# Reading a binding site on a DUF5666 domain-containing protein from Acetobacteraceae

One arginine on this target does double duty. Its positive charge can pair with an acid, and its long side chain gives an aromatic ring something to lie against. The antibody Fv studied here uses it both ways. Every structure and every change in binding below comes from a computational model judging predicted interfaces; nothing was measured.

Target sequence: MNRRDNLALLPILAGLAATPAMAQRRGPHGGLLAGSAGHEVELVAETTNVRIYLIDHGRVAAPRAGDTARLAIQEGQANRTVNLAASGDAFVAALDTPIVAGARVVVSGRMPDGHTVQGRFVMP

Starting binder, heavy chain (HC) and light chain (LC): VH: EVQLQESGPGLVQPSQSLSITCTVSGFPLASYVFHWVRQSPGKGLEWLGVIIVMDLSNYNAAFISRLSISKDNSKSQVFFKMNSLQTNDTAIYFCVREDNSDFNMEYWGQGTLVTVSA VL: DVLMTQTPLSLPVSLGDQASISCRSSQTVSLNPDNSFLEWYLQKPGQSPKLLIYKASNRASGVPDRFSGSGSGTDFTLKISRVEAADLGVYYCFQSQHNPFTFGGGTKLEIK

Predicted structure:
Amino acid sequence: MNRRDNLALLPILAGLAATPAMAQRRGPHGGLLAGSAGHEVELVAETTNVRIYLIDHGRVAAPRAGDTARLAIQEGQANRTVNLAASGDAFVAALDTPIVAGARVVVSGRMPDGHTVQGRFVMP
Amino acid sequence: EVQLQESGPGLVQPSQSLSITCTVSGFPLASYVFHWVRQSPGKGLEWLGVIIVMDLSNYNAAFISRLSISKDNSKSQVFFKMNSLQTNDTAIYFCVREDNSDFNMEYWGQGTLVTVSA
Amino acid sequence: DVLMTQTPLSLPVSLGDQASISCRSSQTVSLNPDNSFLEWYLQKPGQSPKLLIYKASNRASGVPDRFSGSGSGTDFTLKISRVEAADLGVYYCFQSQHNPFTFGGGTKLEIK
Repeated sequence: MNRRDNLALLPILAGLAATPAMAQRRGPHGGLLAGSAGHEVELVAETTNVRIYLIDHGRVAAPRAGDTARLAIQEGQANRTVNLAASGDAFVAALDTPIVAGARVVVSGRMPDGHTVQGRFVMP
Repeated sequence: EVQLQESGPGLVQPSQSLSITCTVSGFPLASYVFHWVRQSPGKGLEWLGVIIVMDLSNYNAAFISRLSISKDNSKSQVFFKMNSLQTNDTAIYFCVREDNSDFNMEYWGQGTLVTVSA
Repeated sequence: DVLMTQTPLSLPVSLGDQASISCRSSQTVSLNPDNSFLEWYLQKPGQSPKLLIYKASNRASGVPDRFSGSGSGTDFTLKISRVEAADLGVYYCFQSQHNPFTFGGGTKLEIK
């Protein structure tokens, strides 16, 4: 309540506190949250499976039946793409190998209203 | 109108590198995914790789040691580079834009013939 | 790599005939029966491939309803109910479930 109301009071020197450059937001299922303009995706990666939730203005939006999503993963020199299928309120897939820490990941999906949505992550 | 046009060297000698530029128009390049595919009499159609947003590329494992795919959003260009060409790399090379709605290879360039010959 | 085997290699027809082309994969290309990552392309002479069918059974935009795709798992079929001159060319199946993505060897649809 907090520094936002005091921005004009705190000149450039007061802004020297480090802004978290690599902080990634968390979604309602504890996964990584990314996206823009009220269209977001949440990535929940476990050892043997992955789930993607579509988030529409803060609310989970169930995918259309039959829709798919795609997860593109870069792990050093190893690259892979994983297709995910709509199942209930998420897109789901099995993982042959876990996604390693530091991997760069791009999620692509489609909201039930037809808008595409993308999210970028660095796996912790 | 979606357009993709490949521009390549035509003739390349063995052991040299191949560079092909795909120039696109009718859409903002940064929002789309691009594949490279080649076609040869000996091996038919071969998927070579894909560039996804943020310079994340996935390659066919058979080519990963000598292939690089990149793009320049400000120039509306996608780049294909393959090192250490051999005569069996002679093919027509296609740049292909993915459809964002269903993630399929919907928009193909006309292709550019690359001949690898001494 | 997933091997995609098409049969027949050549399919001679008369205009107006029904045509049927088979594609078999060496591994399943389906996540489940309703989600197969299998596409069909037509390449006419001197042209680039053109998408006809995606996810095994969905027609791409502008593709006539005389084209239909079916199948799941490892066995897929493309049917053309009434062949027209514009349908002649080489048909390819393609899978995008497993890296590397792979094409079938092609089926040439031609006049008897």

Residues are numbered sequentially along each chain. HC and LC mark the binder's residues; all others belong to the target.

That arginine is Arg70. HC Glu98 forms a salt bridge with it, and HC Phe103 packs against it, both from CDR-H3. Nearby, HC Asp102 pairs with Arg110. CDR-H2 covers a strand surface around Ala72, Gln74 and Val106, while the light chain holds Thr68 and the stretch from Asn83 to Ala85. In each round, substitutions are made on the best design so far. Try to guess each answer before reading it.

## Round 1: LC p.Gln97Ser

For the LC p.Gln97Ser variant, in which direction does predicted binding to the target move?

Sharply downward: binding is predicted to deteriorate a great deal, so Gln97 stays. This CDR-L3 residue hydrogen-bonds to Asn83. With serine, the model finds no placement it trusts. Serine is also polar but shorter, and probably cannot reach Asn83 as glutamine does.

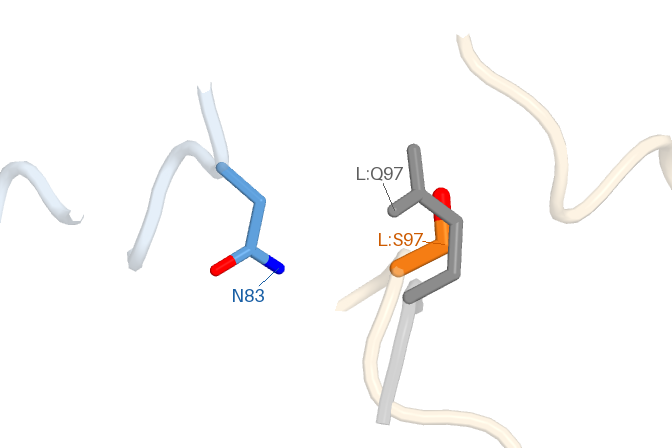
Close-up of LC p.Gln97Ser near target Asn83, with the old side chain in gray, the new one in orange and the target in blue. Dashes in these pictures mark polar contacts in a single prediction; the description keeps to bonds found in a majority of the models.

## Round 2: HC p.Leu56Ile

If HC p.Leu56Ile were adopted, would it be worth keeping for binding purposes?

Not especially; predicted binding barely changes, and the leucine is retained. In CDR-H2, Leu56 packs on Ala72, Gln74 and Arg104. Isoleucine keeps the first two and exchanges Arg104 for Val106, while HC Asn58 loses its packing on Asn79. The two side chains are similar in size and equally greasy, which likely explains the small effect.

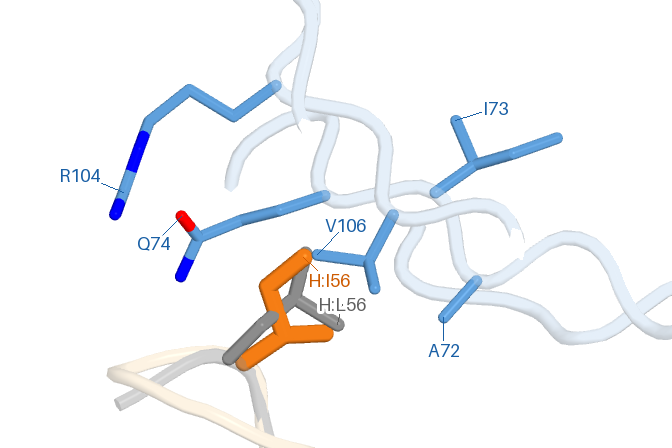
Close-up of HC p.Leu56Ile with target residues Ala72, Ile73, Gln74, Arg104 and Val106.

## Round 3: HC p.Asn58Lys

Is the HC p.Asn58Lys variant predicted to be worse at binding than the best design so far?

Yes, far worse, and it is not carried forward. Asn58, in CDR-H2, packs on Asn79 and Arg80, and its side chain hydrogen-bonds to Arg80's backbone and to Thr81. Lysine keeps only faint contact with Asn79 and Arg80. Elsewhere, HC Met54 gains packing on Arg104, but HC Leu56 leaves Ala72 and LC Ser96 loses its backbone hydrogen bond to Asn83. Repulsion between lysine and the positive Arg80 is a plausible cause.

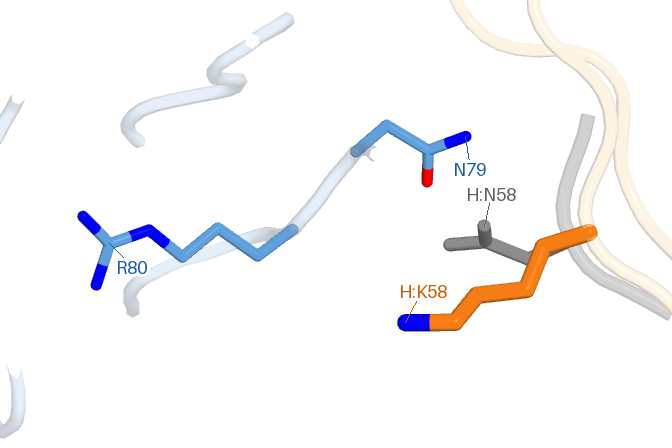
Close-up of HC p.Asn58Lys near target Asn79 and Arg80, with the old binder laid onto the new pose.

## Round 4: HC p.Asn58Asp with LC p.Leu31Phe

Would HC p.Asn58Asp and LC p.Leu31Phe, made together, disrupt predicted binding to the target?

Yes, severely, so both are dropped. Asn58 has the contacts just described; Leu31, in CDR-L1, packs on Asn83, Leu84 and Ala85. Neither replacement settles into a placement the model trusts. Aspartate's negative charge might have been expected to suit Arg80, so the contacts do not explain this result, nor can the blame be divided between the two.

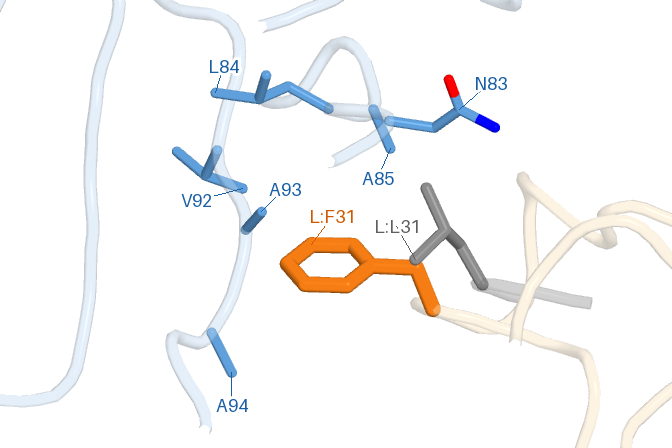
Close-up of LC p.Leu31Phe with target residues Asn83, Leu84, Ala85, Val92, Ala93 and Ala94.

## Round 5: HC p.Ile52Leu

Should the HC p.Ile52Leu variant be considered a downgrade from the best design so far?

No, an upgrade is predicted, and Leu52 is carried forward. Ile52, in CDR-H2, packs on Ala72 and Val106; leucine keeps only Ala72. Meanwhile, the backbone of HC Met54 gains a hydrogen bond to Arg120, and HC Asn58 loses its bond to Thr81. This substitution was made alone, so the gain belongs to it, but such a mixed set of contacts does not clearly account for it.

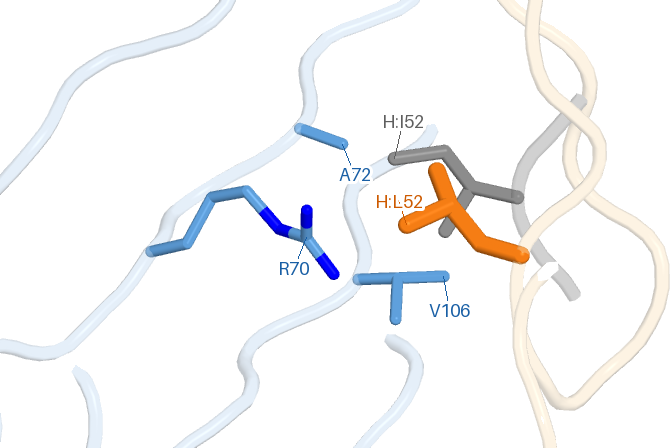
Close-up of HC p.Ile52Leu with target residues Arg70, Ala72 and Val106.

## Round 6: HC p.Asn58Leu with LC p.Phe101Tyr

Is the pairing of HC p.Asn58Leu and LC p.Phe101Tyr a gain-of-affinity change?

Yes, predicted affinity improves, and both substitutions are carried forward. By now Asn58 packs on Asn79 and hydrogen-bonds to Arg80's backbone. Leucine gives up that bond and packs on Ala72, Gln74 and Asn79. In CDR-L3, Phe101 packs on Thr81, whereas tyrosine hydrogen-bonds to it. HC Leu52 loses its packing on Ala72. A greasy side chain beside Ala72 and a polar hydroxyl near Thr81 both make chemical sense, but the round cannot say which matters more.

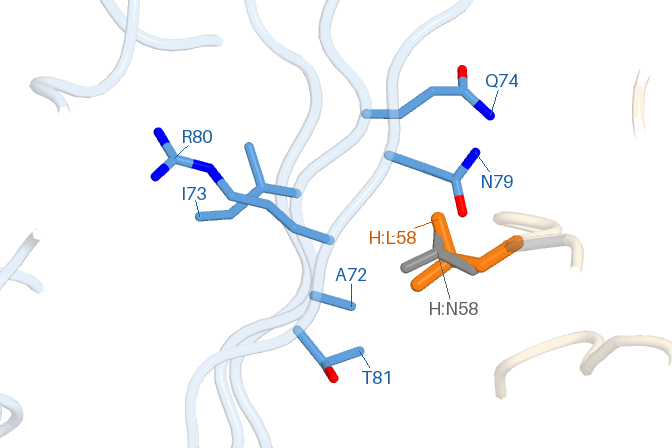
Close-up of HC p.Asn58Leu with target residues Ala72, Ile73, Gln74, Asn79, Arg80 and Thr81.

## Round 7: HC p.Ser57Thr with LC p.Gln97Arg

For the variant carrying HC p.Ser57Thr and LC p.Gln97Arg, which way does predicted binding go?

Steeply downward, and neither substitution is kept. In CDR-H2, the backbone hydrogen bond at position 57 moves from Gln74 to Asn79. In CDR-L3, Gln97's bond to Asn83 gives way to a slight touch from arginine. LC Lys55 gains a bond to Gly66's backbone, but HC Met54 loses its contacts with Gln118 and Arg120, HC Leu56 leaves Val105, and HC Asp102 ends up near the target's Asp67, negative beside negative. The lost Asn83 bond may matter most, since it also went missing with serine, but the pair leaves this unproven.

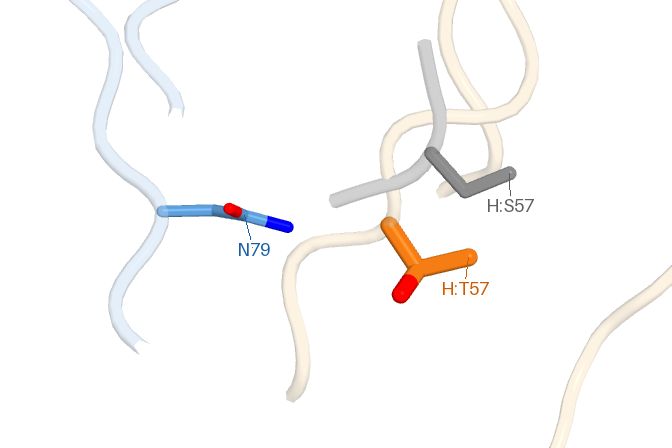
Close-up of HC p.Ser57Thr near target Asn79.

## Round 8: LC p.Leu31Asp with LC p.Asn35Gly

If LC p.Leu31Asp and LC p.Asn35Gly were adopted together, would they be worth keeping?

No, predicted binding declines heavily, and the best design so far stands. Both sit in CDR-L1, where Leu31 packs on Asn83, Leu84 and Ala85, and Asn35 packs on Thr68. The model places neither replacement with confidence. A charged aspartate is probably a poor match for greasy Leu84 and Ala85, though glycine's missing side chain could also contribute.

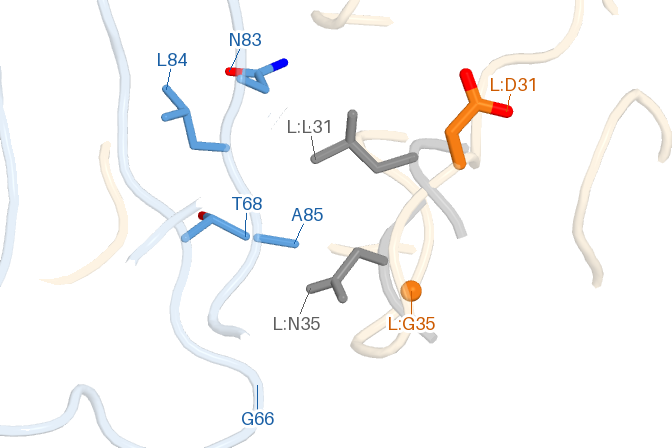
Close-up of LC p.Leu31Asp and LC p.Asn35Gly, laid onto the earlier design's pose, with target residues Gly66, Thr68, Asn83, Leu84 and Ala85.

## Round 9: HC p.Phe103Gly

Is the HC p.Phe103Gly variant predicted to be worse than the best design so far?

Yes, worse, so the phenylalanine remains. In CDR-H3, Phe103 packs on Ala69, Arg70 and Ser108. Glycine keeps no lasting contact with the target, most likely because it has no side chain to cover that surface.

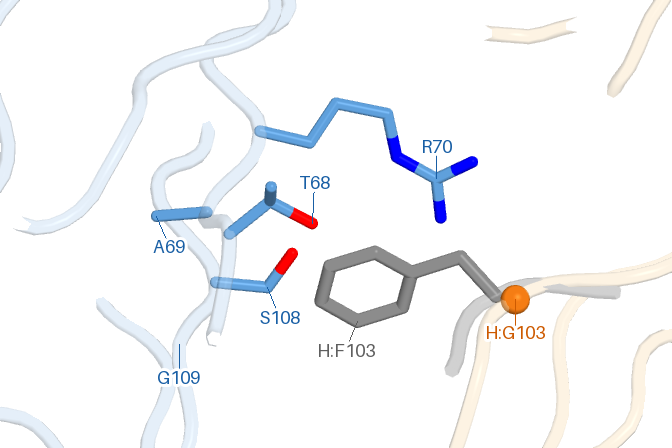
Close-up of HC p.Phe103Gly with target residues Thr68, Ala69, Arg70, Ser108 and Gly109.

## Round 10: LC p.Phe37Tyr

Would LC p.Phe37Tyr disrupt predicted binding to the target?

Yes, binding is predicted to suffer, and Phe37 stays. This CDR-L1 residue packs on Thr68 and Asn83. Tyrosine keeps both and adds a hydrogen bond to Thr68. HC Phe103 also reaches Thr68, and LC Lys55 bonds to Gly66's backbone; only LC Leu31's packing on Asn83 is lost. On contacts alone this looks like a gain, so they do not explain the decline.

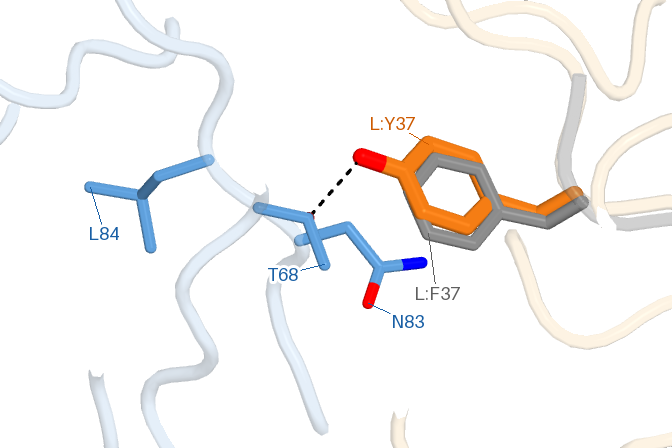
Close-up of LC p.Phe37Tyr with target residues Thr68, Asn83 and Leu84.

## Round 11: LC p.Lys55Thr with LC p.Tyr101Glu

Should the variant with LC p.Lys55Thr and LC p.Tyr101Glu be considered a downgrade?

Yes, a predicted downgrade, and neither is carried forward. Lys55, in CDR-L2, packs on and hydrogen-bonds to Thr68; Tyr101, in CDR-L3, bonds to Thr81. Both replacements lose steady contact with the target. HC Leu52 regains Ala72 and LC Asn35 bonds to Gly66's backbone, apparently without making up the loss. Threonine is probably too short to replace lysine, but the two effects cannot be separated.

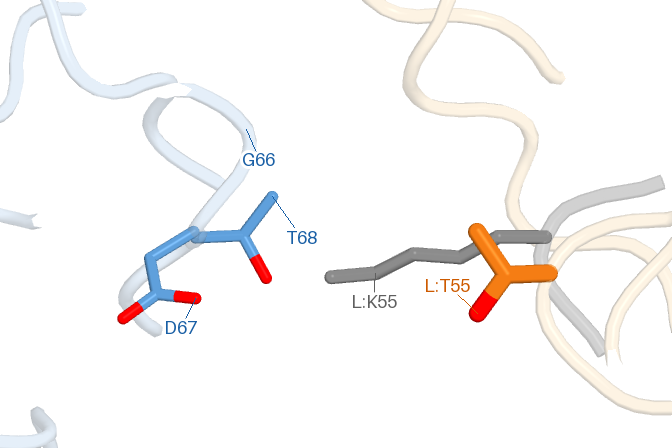
Close-up of LC p.Lys55Thr with target residues Gly66, Asp67 and Thr68.

## Round 12: HC p.Val53Ile with LC p.Asn99Thr

Is the combination of HC p.Val53Ile and LC p.Asn99Thr a gain-of-affinity change?

Yes, affinity is predicted to improve, and both are carried forward. In CDR-H2, Val53 has no steady contact, while the larger isoleucine packs on Gln118. In CDR-L3, Asn99 only grazes Asn79 and Arg80; threonine packs on Arg80 and hydrogen-bonds to Thr81, through both its backbone and its side chain. HC Ser101 loses a backbone bond to Arg110. New contacts at both positions probably help, in unknown shares.

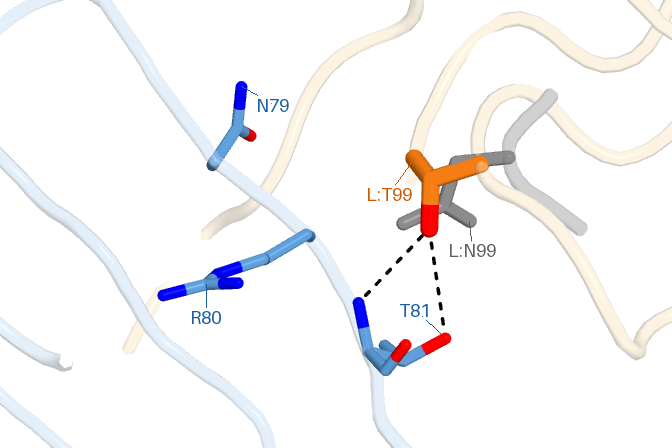
Close-up of LC p.Asn99Thr with target residues Asn79, Arg80 and Thr81.

## Round 13: HC p.Leu58Phe with HC p.Tyr59Trp

For the variant with HC p.Leu58Phe and HC p.Tyr59Trp, in which direction does predicted binding change?

Downward: binding is predicted to deteriorate, and both are set aside. Both positions are in CDR-H2. Leu58 packs on Ala72, Gln74 and Asn79; phenylalanine keeps these and adds Ile73, Arg80 and Thr81. But Tyr59's backbone hydrogen bond to Asn79 shrinks to a slight touch with tryptophan, and HC Leu56 leaves Ala72. The bulkier side chains may disturb their neighbors more than the added packing repays.

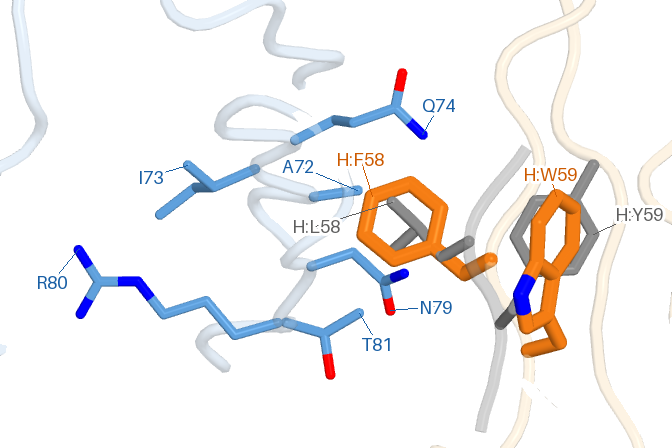
Close-up of HC p.Leu58Phe and HC p.Tyr59Trp with target residues Ala72, Ile73, Gln74, Asn79, Arg80 and Thr81.

## Round 14: HC p.Phe103Leu with LC p.Thr99Ile

If HC p.Phe103Leu and LC p.Thr99Ile were adopted, would they be worth keeping?

Not especially; predicted binding is about the same, and the best design so far is unchanged. Leu103 still packs on Arg70 and Ser108 but gives up Ala69. Ile99 packs on Asn79 and Arg80 but loses both hydrogen bonds to Thr81. HC Ser31 and HC Ile53 gain contacts with Gln118 and Val106, while HC Met54 and HC Ser101 lose some. Gains and losses seem roughly to cancel.

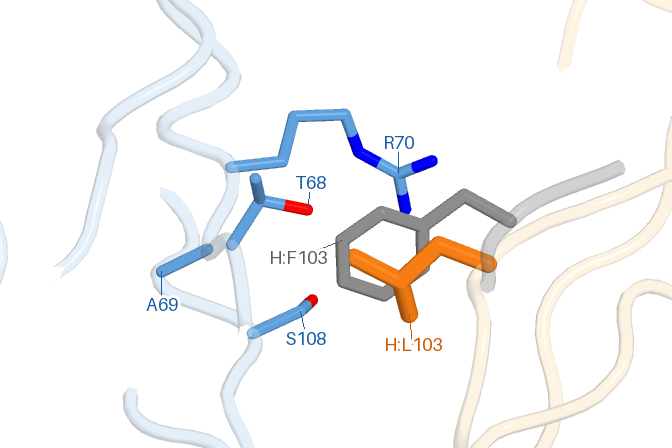
Close-up of HC p.Phe103Leu with target residues Thr68, Ala69, Arg70 and Ser108.

## The design that stands at the end

The overall best is the design from round 12, predicted to bind far better than the start. It carries HC p.Ile52Leu, p.Val53Ile and p.Asn58Leu, and LC p.Asn99Thr and p.Phe101Tyr.

Final binder, heavy and light chains: VH: EVQLQESGPGLVQPSQSLSITCTVSGFPLASYVFHWVRQSPGKGLEWLGVILIMDLSLYNAAFISRLSISKDNSKSQVFFKMNSLQTNDTAIYFCVREDNSDFNMEYWGQGTLVTVSA VL: DVLMTQTPLSLPVSLGDQASISCRSSQTVSLNPDNSFLEWYLQKPGQSPKLLIYKASNRASGVPDRFSGSGSGTDFTLKISRVEAADLGVYYCFQSQHTPYTFGGGTKLEIK

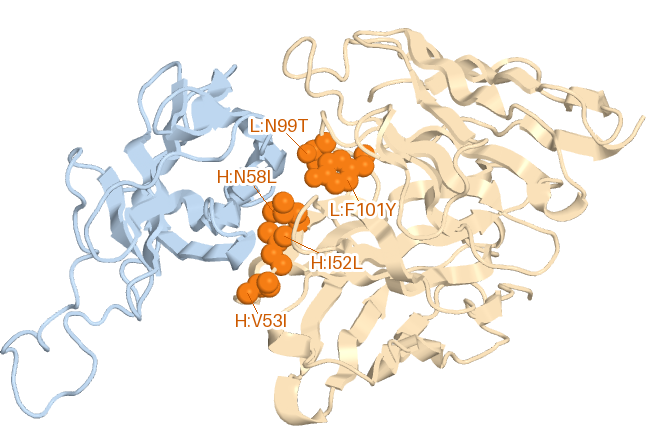
The whole final complex, target in pale blue and binder in pale orange, with the side chains that differ from the start as orange spheres.

## What this target wants from a binder

The predictions favor a greasy CDR-H2 over the strands around Ala72, Gln74 and Val106. Leucine does better than isoleucine at HC 52, while either serves at HC 56. At HC 58, leucine belongs to a winning pair; lysine alone is strongly disfavored, and aspartate and phenylalanine appear only in losing pairs.

In CDR-H3, HC 103 needs a side chain with some bulk: glycine costs binding, while leucine holds level in a pair. HC Glu98 and HC Asp102 match the charges of Arg70 and Arg110, though neither was ever varied.

On the light chain, the predictions favor keeping Gln97 for Asn83 and Phe37, without an added hydroxyl, by Thr68. Keeping Leu31 against Leu84 and Ala85, and Lys55 on Thr68, also looks prudent, though their replacements were tested only in pairs. Near Thr81, Tyr101 and Thr99 each arrived in a winning pair, and isoleucine at 99 held level in another.

What to avoid, on this evidence, is lysine beside Arg80, a side chain too short to reach its partner, and the assumption that more contacts mean better binding: rounds 10 and 13 both added packing or hydrogen bonds and were still predicted to lose ground.